Target, 2-amino-4-hydroxy-6-hydroxymethyldihydropteridine pyrophosphokinase from Burkholderiales, possibly one domain of it: MSAAGAAAYIGIGANLGDARGNVQRAMLRLDKLKDTKLTGQSSLFRTAPVDADGDDYINAVARIETRLPPDQLLQELQALELEFGRERPYLNAPRTLDLDILLYGQQTILTDVLNVPHPRLTQRAFALIPLLQIDPFIAIPGMGAAHEFIPGIAAQAIQKL
Binder, the starting nanobody: DVQLQESGGGSVQAGGSLTLSCTASGLTSSINFFGWYRQAPGKERELIATIILEDITYYKDSVQGRFIITRDNTGDNTKSTVTLQMNRLKPEDTAVYYCNTIQIGRAGETWGQGTRVTVSS

Predicted complex (target, then binder):
């Protein structure tokens, strides 16, 4: 039953090249997906790479309203990731864009290709903080209010841009 | 280390107003959450208003339109005052009110000692 549309939350990340520009462009491209409308945007956030050799990550969260079923939404996001990879013609460009479905309405989805709520949502400051910026009272299916998980990630370094 | 001091609680008749104040010191993070929680007798503590980052505010439905959270944006960056203006108070607002902060990039959260608000009919 997706005829009325569902609220979904998309994690957006990039760590190389024009990472800020890629996150911003990806955010806007979500409004162009089939049967989908962008309804909220977080600020951009910077985190240090886990490996000492990488560039900083730039992350954000989008809220969308979509009539795409979860598997079709995943396919559209994967196509968008690939498009961003092909649009980067400079030498040594690393992974350009990551798009994750963090939440899809109040559904729990456990398939070979899609786990929603995203299994690490409550463990990652770069996903949880921007999510709460958009919807500070949001509940995570099976886990309770998202804001209750902030103390557990408070030690993670993150900067708002 | 972060310390919080609440003040402004007291007794008031229904329909009245109170202003709670939370003075924070020892702040070190550019990303922080401040919240007002309340705990009524026999109830669990609940978040009722929050101000995140610098100025983004959210309210629980039960207080929306009656309560206003603000944060002082003057003074040095290690200190801040967060205020909860409570208007059109009702007997069901009777509770101990707690200020809370989480400083991202540092472990743990900090709670104030609480300030009691009693609203009589």
């Amino acid at each position: 039953m997706s005829a009325a549309g569902a609220a979904a939350y998309i994690g957006i990340g990039a760590n190389l090249g024009d990472a800020r520009g890629n996150v911003q462009r990806a955010m806007l491209r979500l409004d162009k997906l089939k049967d989908t409308k962008l309804t909220g945007q977080s600020s951009l956030f910077r985190t240090a790479p886990v490996d000492a050799d990488g560039d900083d990550y730039i992350n954000a969260v989008a809220r969308i309203e979509t009539r795409l079923p979860p598997d079709q939404l995943l396919q559209e996001l994967q196509a968008l990731e690939l498009e961003f990879g092909r649009e980067r013609p400079y030498l040594n460009a690393p992974r350009t864009l990551d798009l994750d479905i963090l939440l899809y309405g109040q559904q729990t989805i456990l398939t070979d290709v899609l786990n929603v709520p995203h299994p690490r949502l409550t463990q990652r400051a770069f996903a949880l903080i921007p999510l709460l910026q958009i919807d500070p009272f949001i509940a995570i299916p099976g886990m309770g209010a998202a804001h209750e998980f902030i103390p557990g990630i408070a030690a993670q370094a993150i900067q708002k841009l | 280390d972060v310390q919080l001091q609440e003040s402004g609680g007291g007794s008031v008749q229904a329909g009245g107003s109170l202003t709670l104040s939370c003075t924070a010191s020892g702040l070190t993070s550019s990303i922080n959450f401040f919240g007002w929680y309340r705990q009524a007798p026999g109830k669990e503590r609940e978040l009722i208003a929050t101000i995140i980052l610098e100025d983004i505010t959210y309210y629980k439905d039960s207080v929306q339109g009656r309560f206003i959270i603000t944060r002082d944006n003057t003074g040095d960056n290690t200190k801040s005052t967060v205020t909860l203006q409570m208007n059109r108070l009702k007997p069901e607002d009777t509770a101990v009110y707690y200020c809370n902060t989480i400083q991202i990039g540092r472990a743990g959260e900090t709670w104030g000692q609480g300030t009691r608000v009693t609203v009589s009919s």

The target is an enzyme of folate synthesis. Every structure here, and every gain, loss or tie, is a computational estimate, not a measurement.

The site on the target is largely nonpolar. F45, I129, L132, I134, P136, F137, I150, P151 and I158 offer greasy surface, while Q133, H147, Q159 and K160 add polar or charged groups, and A154 offers its backbone. The starting nanobody meets F45 and I158 to K160 with CDR1, the stretch from Q133 to F137 mainly with CDR2, and I150 to A154 with CDR3. Each variant below is made from the template, the best design so far, and is compared with it.

What happens with I to N at position 56? In the starting template, I56 sits in CDR2, and its nonpolar side chain packs against the target's Q133.

Result: the mutation is computed to be favorable, and N56 joins the template. The new side chain touches Q133 only lightly, while the binder's F33 gains contact with the target's I150. A polar asparagine probably suits polar Q133 better than isoleucine does, though such light contact does not fully explain the gain.

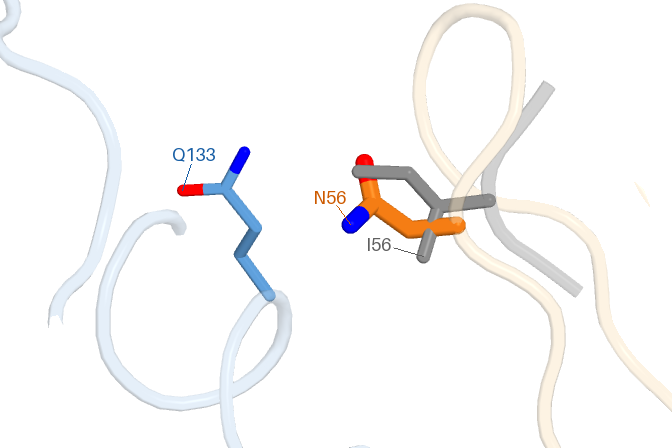
The mutation I to N at position 56, with the old side chain gray, the new one orange and the target's Q133 blue. Each close-up shows one of several predicted models, with close polar atoms joined by dashes; the discussion ignores those that don't recur across predictions.

Can larger aromatic rings fill the site better? This variant combines I to F at position 52 in CDR2 with I to W at position 102 in CDR3. I52 packs on the target's L132 and P136, and I102 on its I150 and P151.

Result: the pair is predicted to impair binding severely, so the template keeps both isoleucines. F52 now meets I129 and Q133, and W102 adds A154 to its old contacts, but the binder's Y58 loses its hydrogen bond to the backbone of Q133. The added contacts do not explain so large a loss; at least one ring may simply be too bulky.

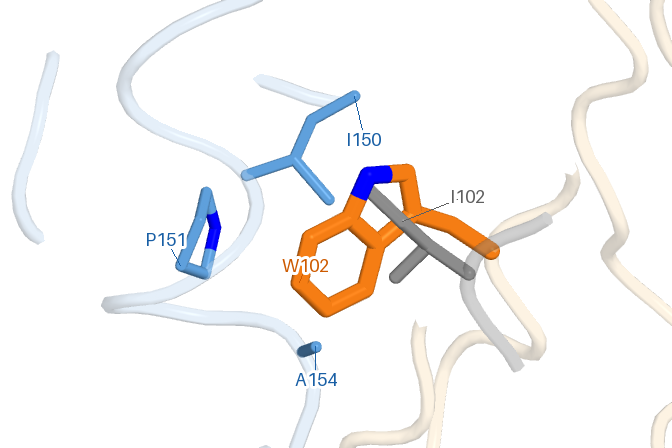
The mutation I to W at position 102, near the target's I150, P151 and A154.

How much does the shape of a nonpolar side chain matter? Here the only mutation is I to L at position 102, where the template's isoleucine packs on the target's I150 and P151.

Result: the predicted effect is negative, and I102 stays. L102 touches the same two residues, so the contacts do not show why. Since leucine matches isoleucine in size and polarity, the difference in branching is a plausible cause.

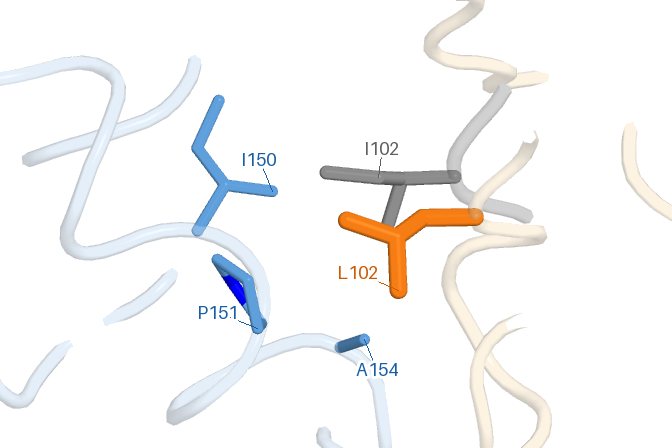
The mutation I to L at position 102, near the target's I150, P151 and A154.

What if two CDR3 positions change together, I to P at 104 and R to Y at 106? I104 packs on the target's I129 and A154, while R106 uses its backbone, not its side chain, to hydrogen-bond with the backbone of A154.

Result: binding is predicted to be much weaker, and neither mutation is kept. The binder shifts on the target. P104 only grazes A154, Q156 and A157, Y106 holds no steady contact, and the binder's L47 loses F137 and H147. Losing nonpolar contact and a backbone hydrogen bond together likely hurts, but the pair cannot be split.

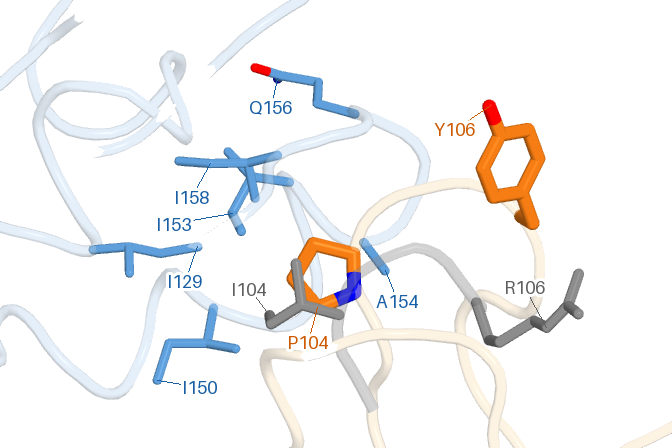
The mutations I to P at position 104 and R to Y at position 106, near the target's I129, I150, I153, A154, Q156 and I158.

Does the site need the tyrosine at position 58? The mutation is Y to I. In CDR2, Y58 packs on the target's Q133, I134, P136 and F137, and its side chain hydrogen-bonds to the backbone of Q133 and I134.

Result: the predicted effect is close to neutral, and the template keeps Y58. I58 still packs on P136 and F137 but loses the hydrogen bonds, while the binder's N56 gains one to the backbone of Q133. Nonpolar contact at P136 may matter more here than the tyrosine's hydroxyl.

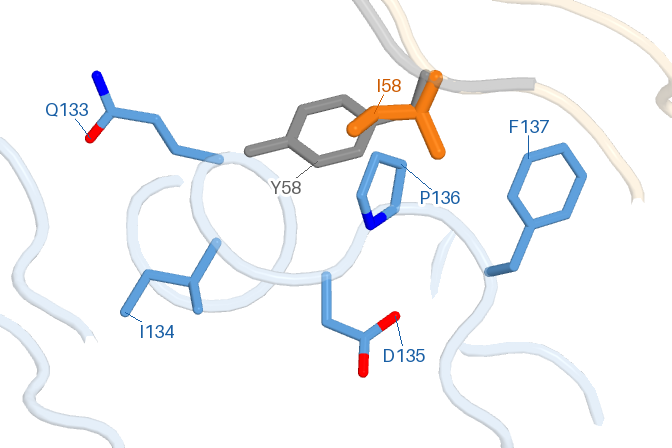
The mutation Y to I at position 58, near the target's Q133, I134, D135, P136 and F137.

Would a positive charge help at the edge of the site? This variant pairs I to R at position 31 in CDR1 with L to I at position 53 in CDR2. I31 packs on the target's F45, I158, Q159 and K160; L53 packs on Q133 and K160.

Result: the pair is computed to be strongly unfavorable, and the template is unchanged. R31 is left with a faint touch on Q159, and I53 with faint touches on F45, I129 and K160. The binder's E54 does form a salt bridge with K160, evidently without making up the loss. Arginine is a poor match for greasy F45 and I158, and it shares its charge with K160.

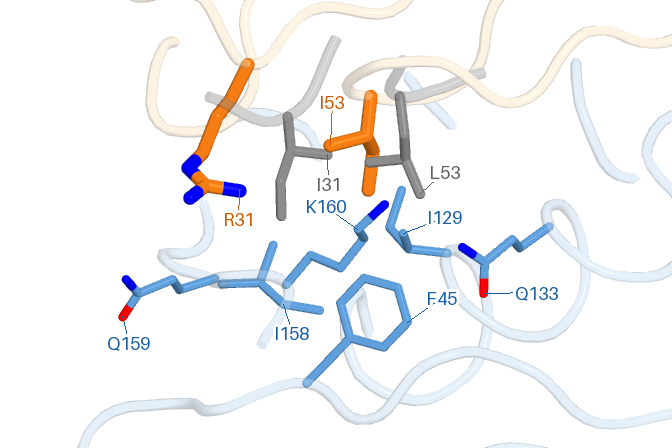
The mutations I to R at position 31 and L to I at position 53, near the target's F45, I129, Q133, I158, Q159 and K160.

Is phenylalanine acceptable at position 102? Here I to F at 102 comes with G to I at 108, also in CDR3. I102 packs on the target's I150 and P151, and G108 lightly touches A154.

Result: the pair is predicted to impair binding, and I102 and G108 remain. F102 keeps both contacts, I108 has no steady one, and the binder's I52, N56 and A107 each pick up a contact. The contacts therefore do not account for the loss; extra bulk at either position is a possible cause.

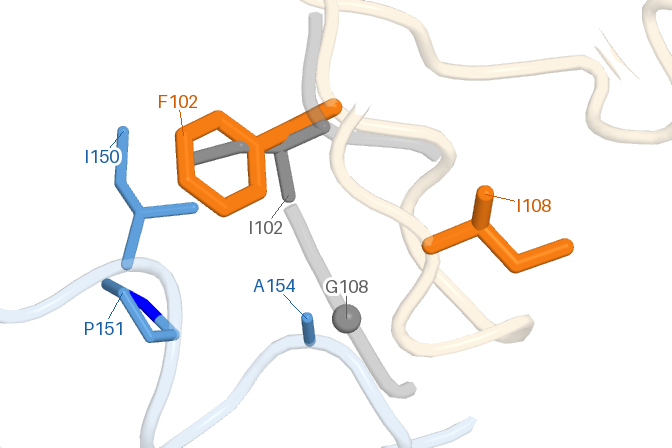
The mutation I to F at position 102, near the target's I150, P151 and A154.

What does a hydroxyl-bearing ring do at position 31? The variant combines I to Y at 31 with Y to D at 59, at the end of CDR2. I31 packs on the target's F45, I158, Q159 and K160, whereas Y59 only brushes F137.

Result: binding is predicted to improve, and Y31 and D59 both enter the template. Y31 gives up F45 but keeps its other three contacts, and its side chain hydrogen-bonds to the backbone of K160. D59 still only brushes F137. Tyrosine can pair ring packing with a polar group, which may suit this mixed patch, but which mutation brings the gain is unresolved.

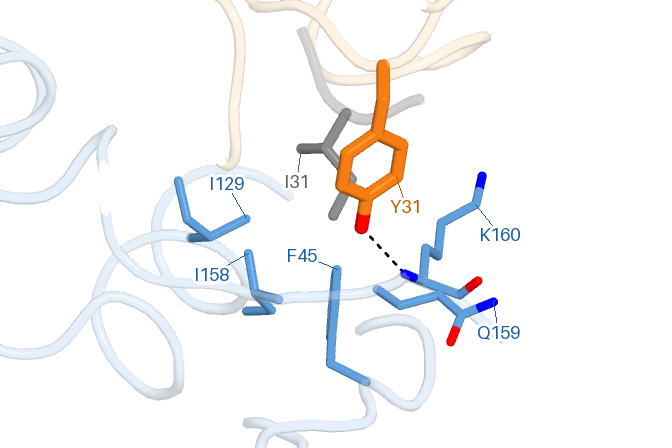
The mutation I to Y at position 31, near the target's F45, I129, I158, Q159 and K160.

Is that tyrosine needed? This variant returns position 31 from Y to I and changes E to D at position 54 in CDR2. Y31 packs on the target's I158, Q159 and K160 and hydrogen-bonds to the backbone of K160; E54 has no steady contact.

Result: there is little predicted difference, so the template keeps Y31 and E54. I31 packs on I158 and Q159 but loses K160, and D54 still touches nothing steadily. Isoleucine's nonpolar contact may roughly stand in for the tyrosine's, and aspartate preserves the negative charge of glutamate.

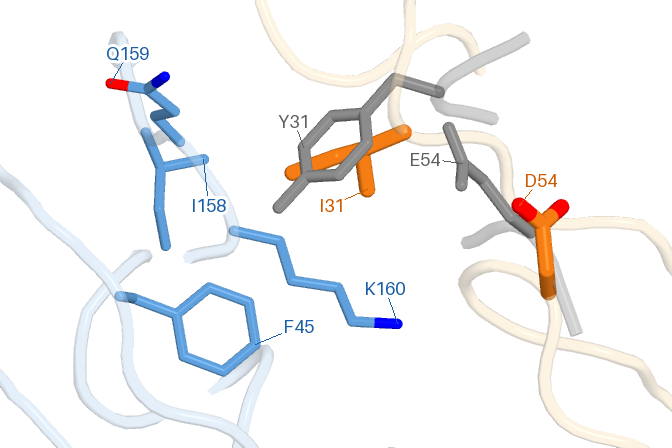
The mutations Y to I at position 31 and E to D at position 54, near the target's F45, I158, Q159 and K160.

Could a different polar ring serve at position 58? The mutation is Y to H. In the current template, Y58 packs on the target's P136, and its side chain hydrogen-bonds to the backbone of Q133.

Result: the change is computed to be about neutral, and Y58 stays. H58 loses the hydrogen bond but keeps P136. As with isoleucine here, the retained contact with P136 may be what counts.

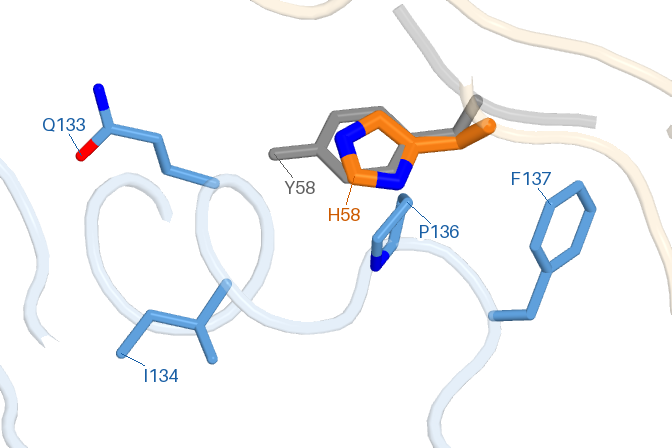
The mutation Y to H at position 58, near the target's Q133, I134, P136 and F137.

Do two tryptophans strengthen the grip? The mutations are Y to W at position 31 and E to W at position 109 in CDR3. Y31 packs on the target's I158, Q159 and K160 and hydrogen-bonds to the backbone of K160, while E109 lightly touches P151.

Result: the pair is predicted to impair binding, and neither tryptophan is carried forward. W109 packs on I150 and P151, but W31 has no steady contact, and the backbone hydrogen bond between the binder's R106 and A154 disappears. Tryptophan may be too large to settle at position 31.

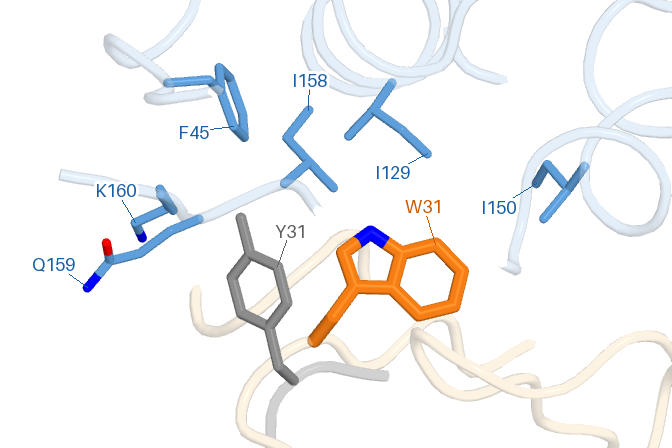
The mutation Y to W at position 31, near the target's F45, I129, I150, I158, Q159 and K160.

Must position 33 be aromatic? The mutation is F to M in CDR1, where F33 packs on the target's I150.

Result: the predicted effect is negligible, and F33 stays. M33 also packs on I150. Both side chains are nonpolar, which is probably enough for this contact.

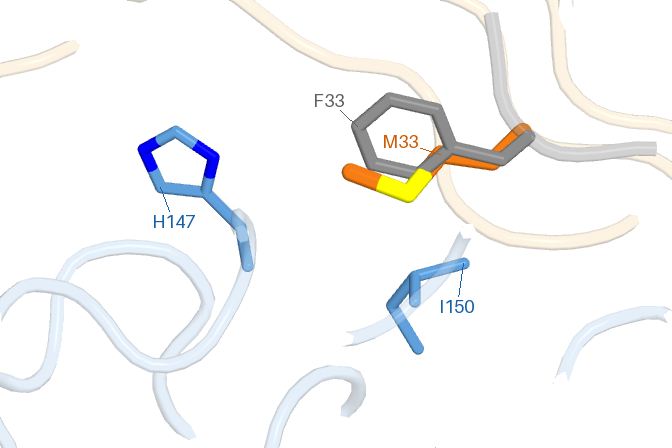
The mutation F to M at position 33, near the target's H147 and I150.

What if I to F at position 52 is paired with R to L at position 106? I52 packs on the target's L132, Q133 and P136, and R106 hydrogen-bonds to the backbone of A154 through its own backbone.

Result: the variant comes out level with the template, which keeps I52 and R106. F52 trades P136 for I129 and holds L132 and Q133. L106 keeps the backbone hydrogen bond, as might be expected of a contact that does not use the side chain.

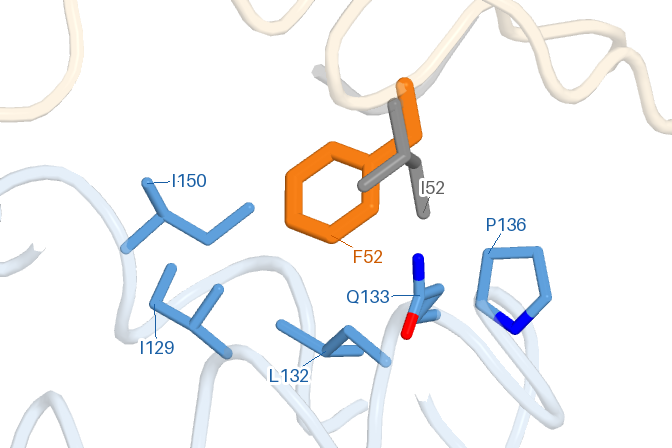
The mutation I to F at position 52, near the target's I129, L132, Q133, P136 and I150.

How does a smaller residue behave in CDR3? This variant joins A to G at position 107 with Y to I at position 31. A107 lightly touches the target's A155; Y31 packs on I158, Q159 and K160 and hydrogen-bonds to the backbone of K160.

Result: the pair is computed to be favorable, and I31 and G107 enter the template. The backbone of G107 now hydrogen-bonds with that of A154, I31 packs on F45 as well as I158, Q159 and K160, and the side chains of the binder's N56 and Y58 gain hydrogen bonds to the backbone of Q133 and I134, respectively. Glycine, having no side chain, may let the loop come close enough for its new bond, though the pair leaves the credit shared.

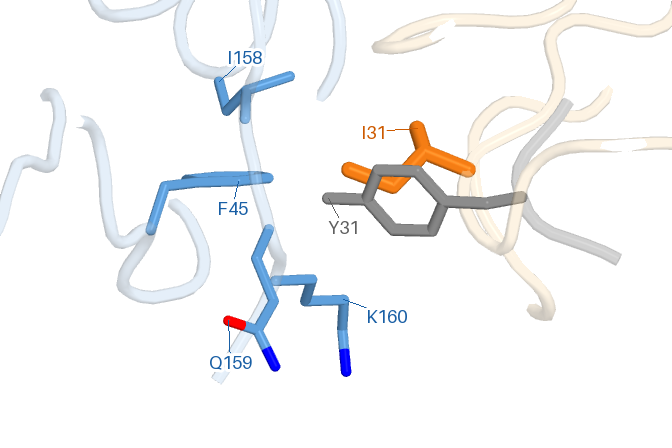
The mutation Y to I at position 31, near the target's F45, I158, Q159 and K160.

Does position 56 tolerate a nonpolar residue again? The mutations are N to L at 56 and D to Y at 59, the latter restoring the starting residue. N56 hydrogen-bonds through its side chain to the backbone of the target's Q133, and D59 lightly touches F137.

Result: binding is predicted to suffer badly, and N56 and D59 stay. L56 packs on Q133 but cannot make the hydrogen bond, Y59 still only brushes F137, and the binder's Y58 loses its bond to I134. Losing polar contacts around Q133 and I134 is a likely factor, with the two mutations inseparable.

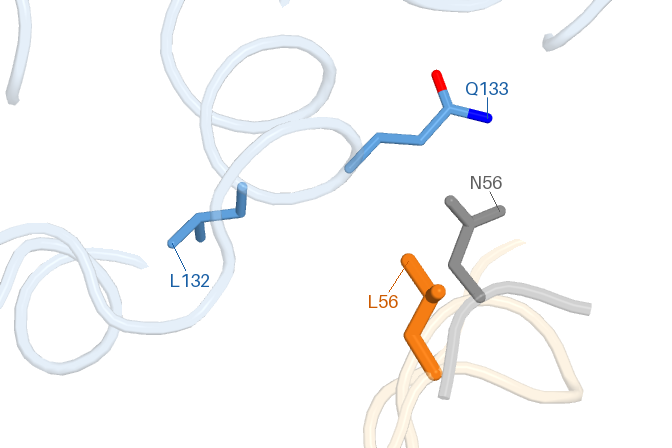
The mutation N to L at position 56, near the target's L132 and Q133.

The best design overall is the template carrying N56, D59 and G107, with the original I31 back in place. It is predicted to bind far better than the starting nanobody.

Final design: DVQLQESGGGSVQAGGSLTLSCTASGLTSSINFFGWYRQAPGKERELIATIILEDNTYDKDSVQGRFIITRDNTGDNTKSTVTLQMNRLKPEDTAVYYCNTIQIGRGGETWGQGTRVTVSS

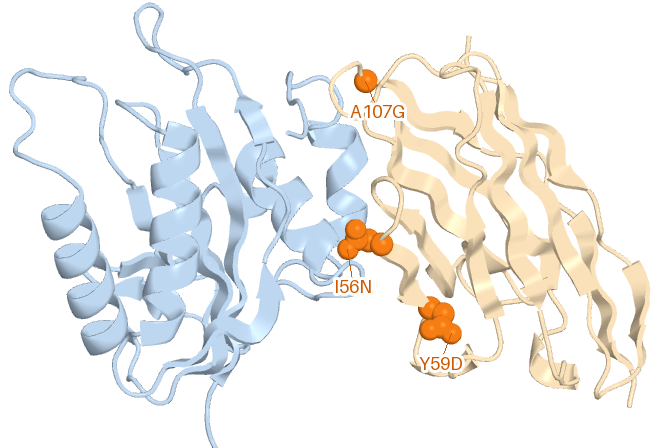
The whole final complex, with the target pale blue, the binder pale orange, and the side chains that differ from the start shown as orange spheres.

What does this target want from a binder? The predictions favor nonpolar side chains over its greasy patches. Position 102 should stay isoleucine against I150 and P151: leucine alone is worse, and phenylalanine and tryptophan appear only in losing pairs. Position 104 also suits isoleucine, with proline found only in a losing pair. At 31, isoleucine and tyrosine both serve near F45 and I158 to K160, while arginine and tryptophan are best avoided, with the caution that each came with a second mutation. Position 33 accepts phenylalanine or methionine.

In CDR2, position 56 favors a polar asparagine facing Q133. Position 58 is forgiving, provided contact with P136 remains. Isoleucine is the safer choice at 52, since phenylalanine gives one tie and one large loss, both in pairs. Aspartate at 59 looks preferable to tyrosine, but was never tested alone.

In CDR3, the backbone from 105 to 107 should stay free to pair with A154. The side chain at 106 can vary, as leucine shows, and glycine at 107 accompanies a gain. L47 and K60, which touch F137, were never varied, so their contacts are a reason to leave them alone rather than proof that they matter.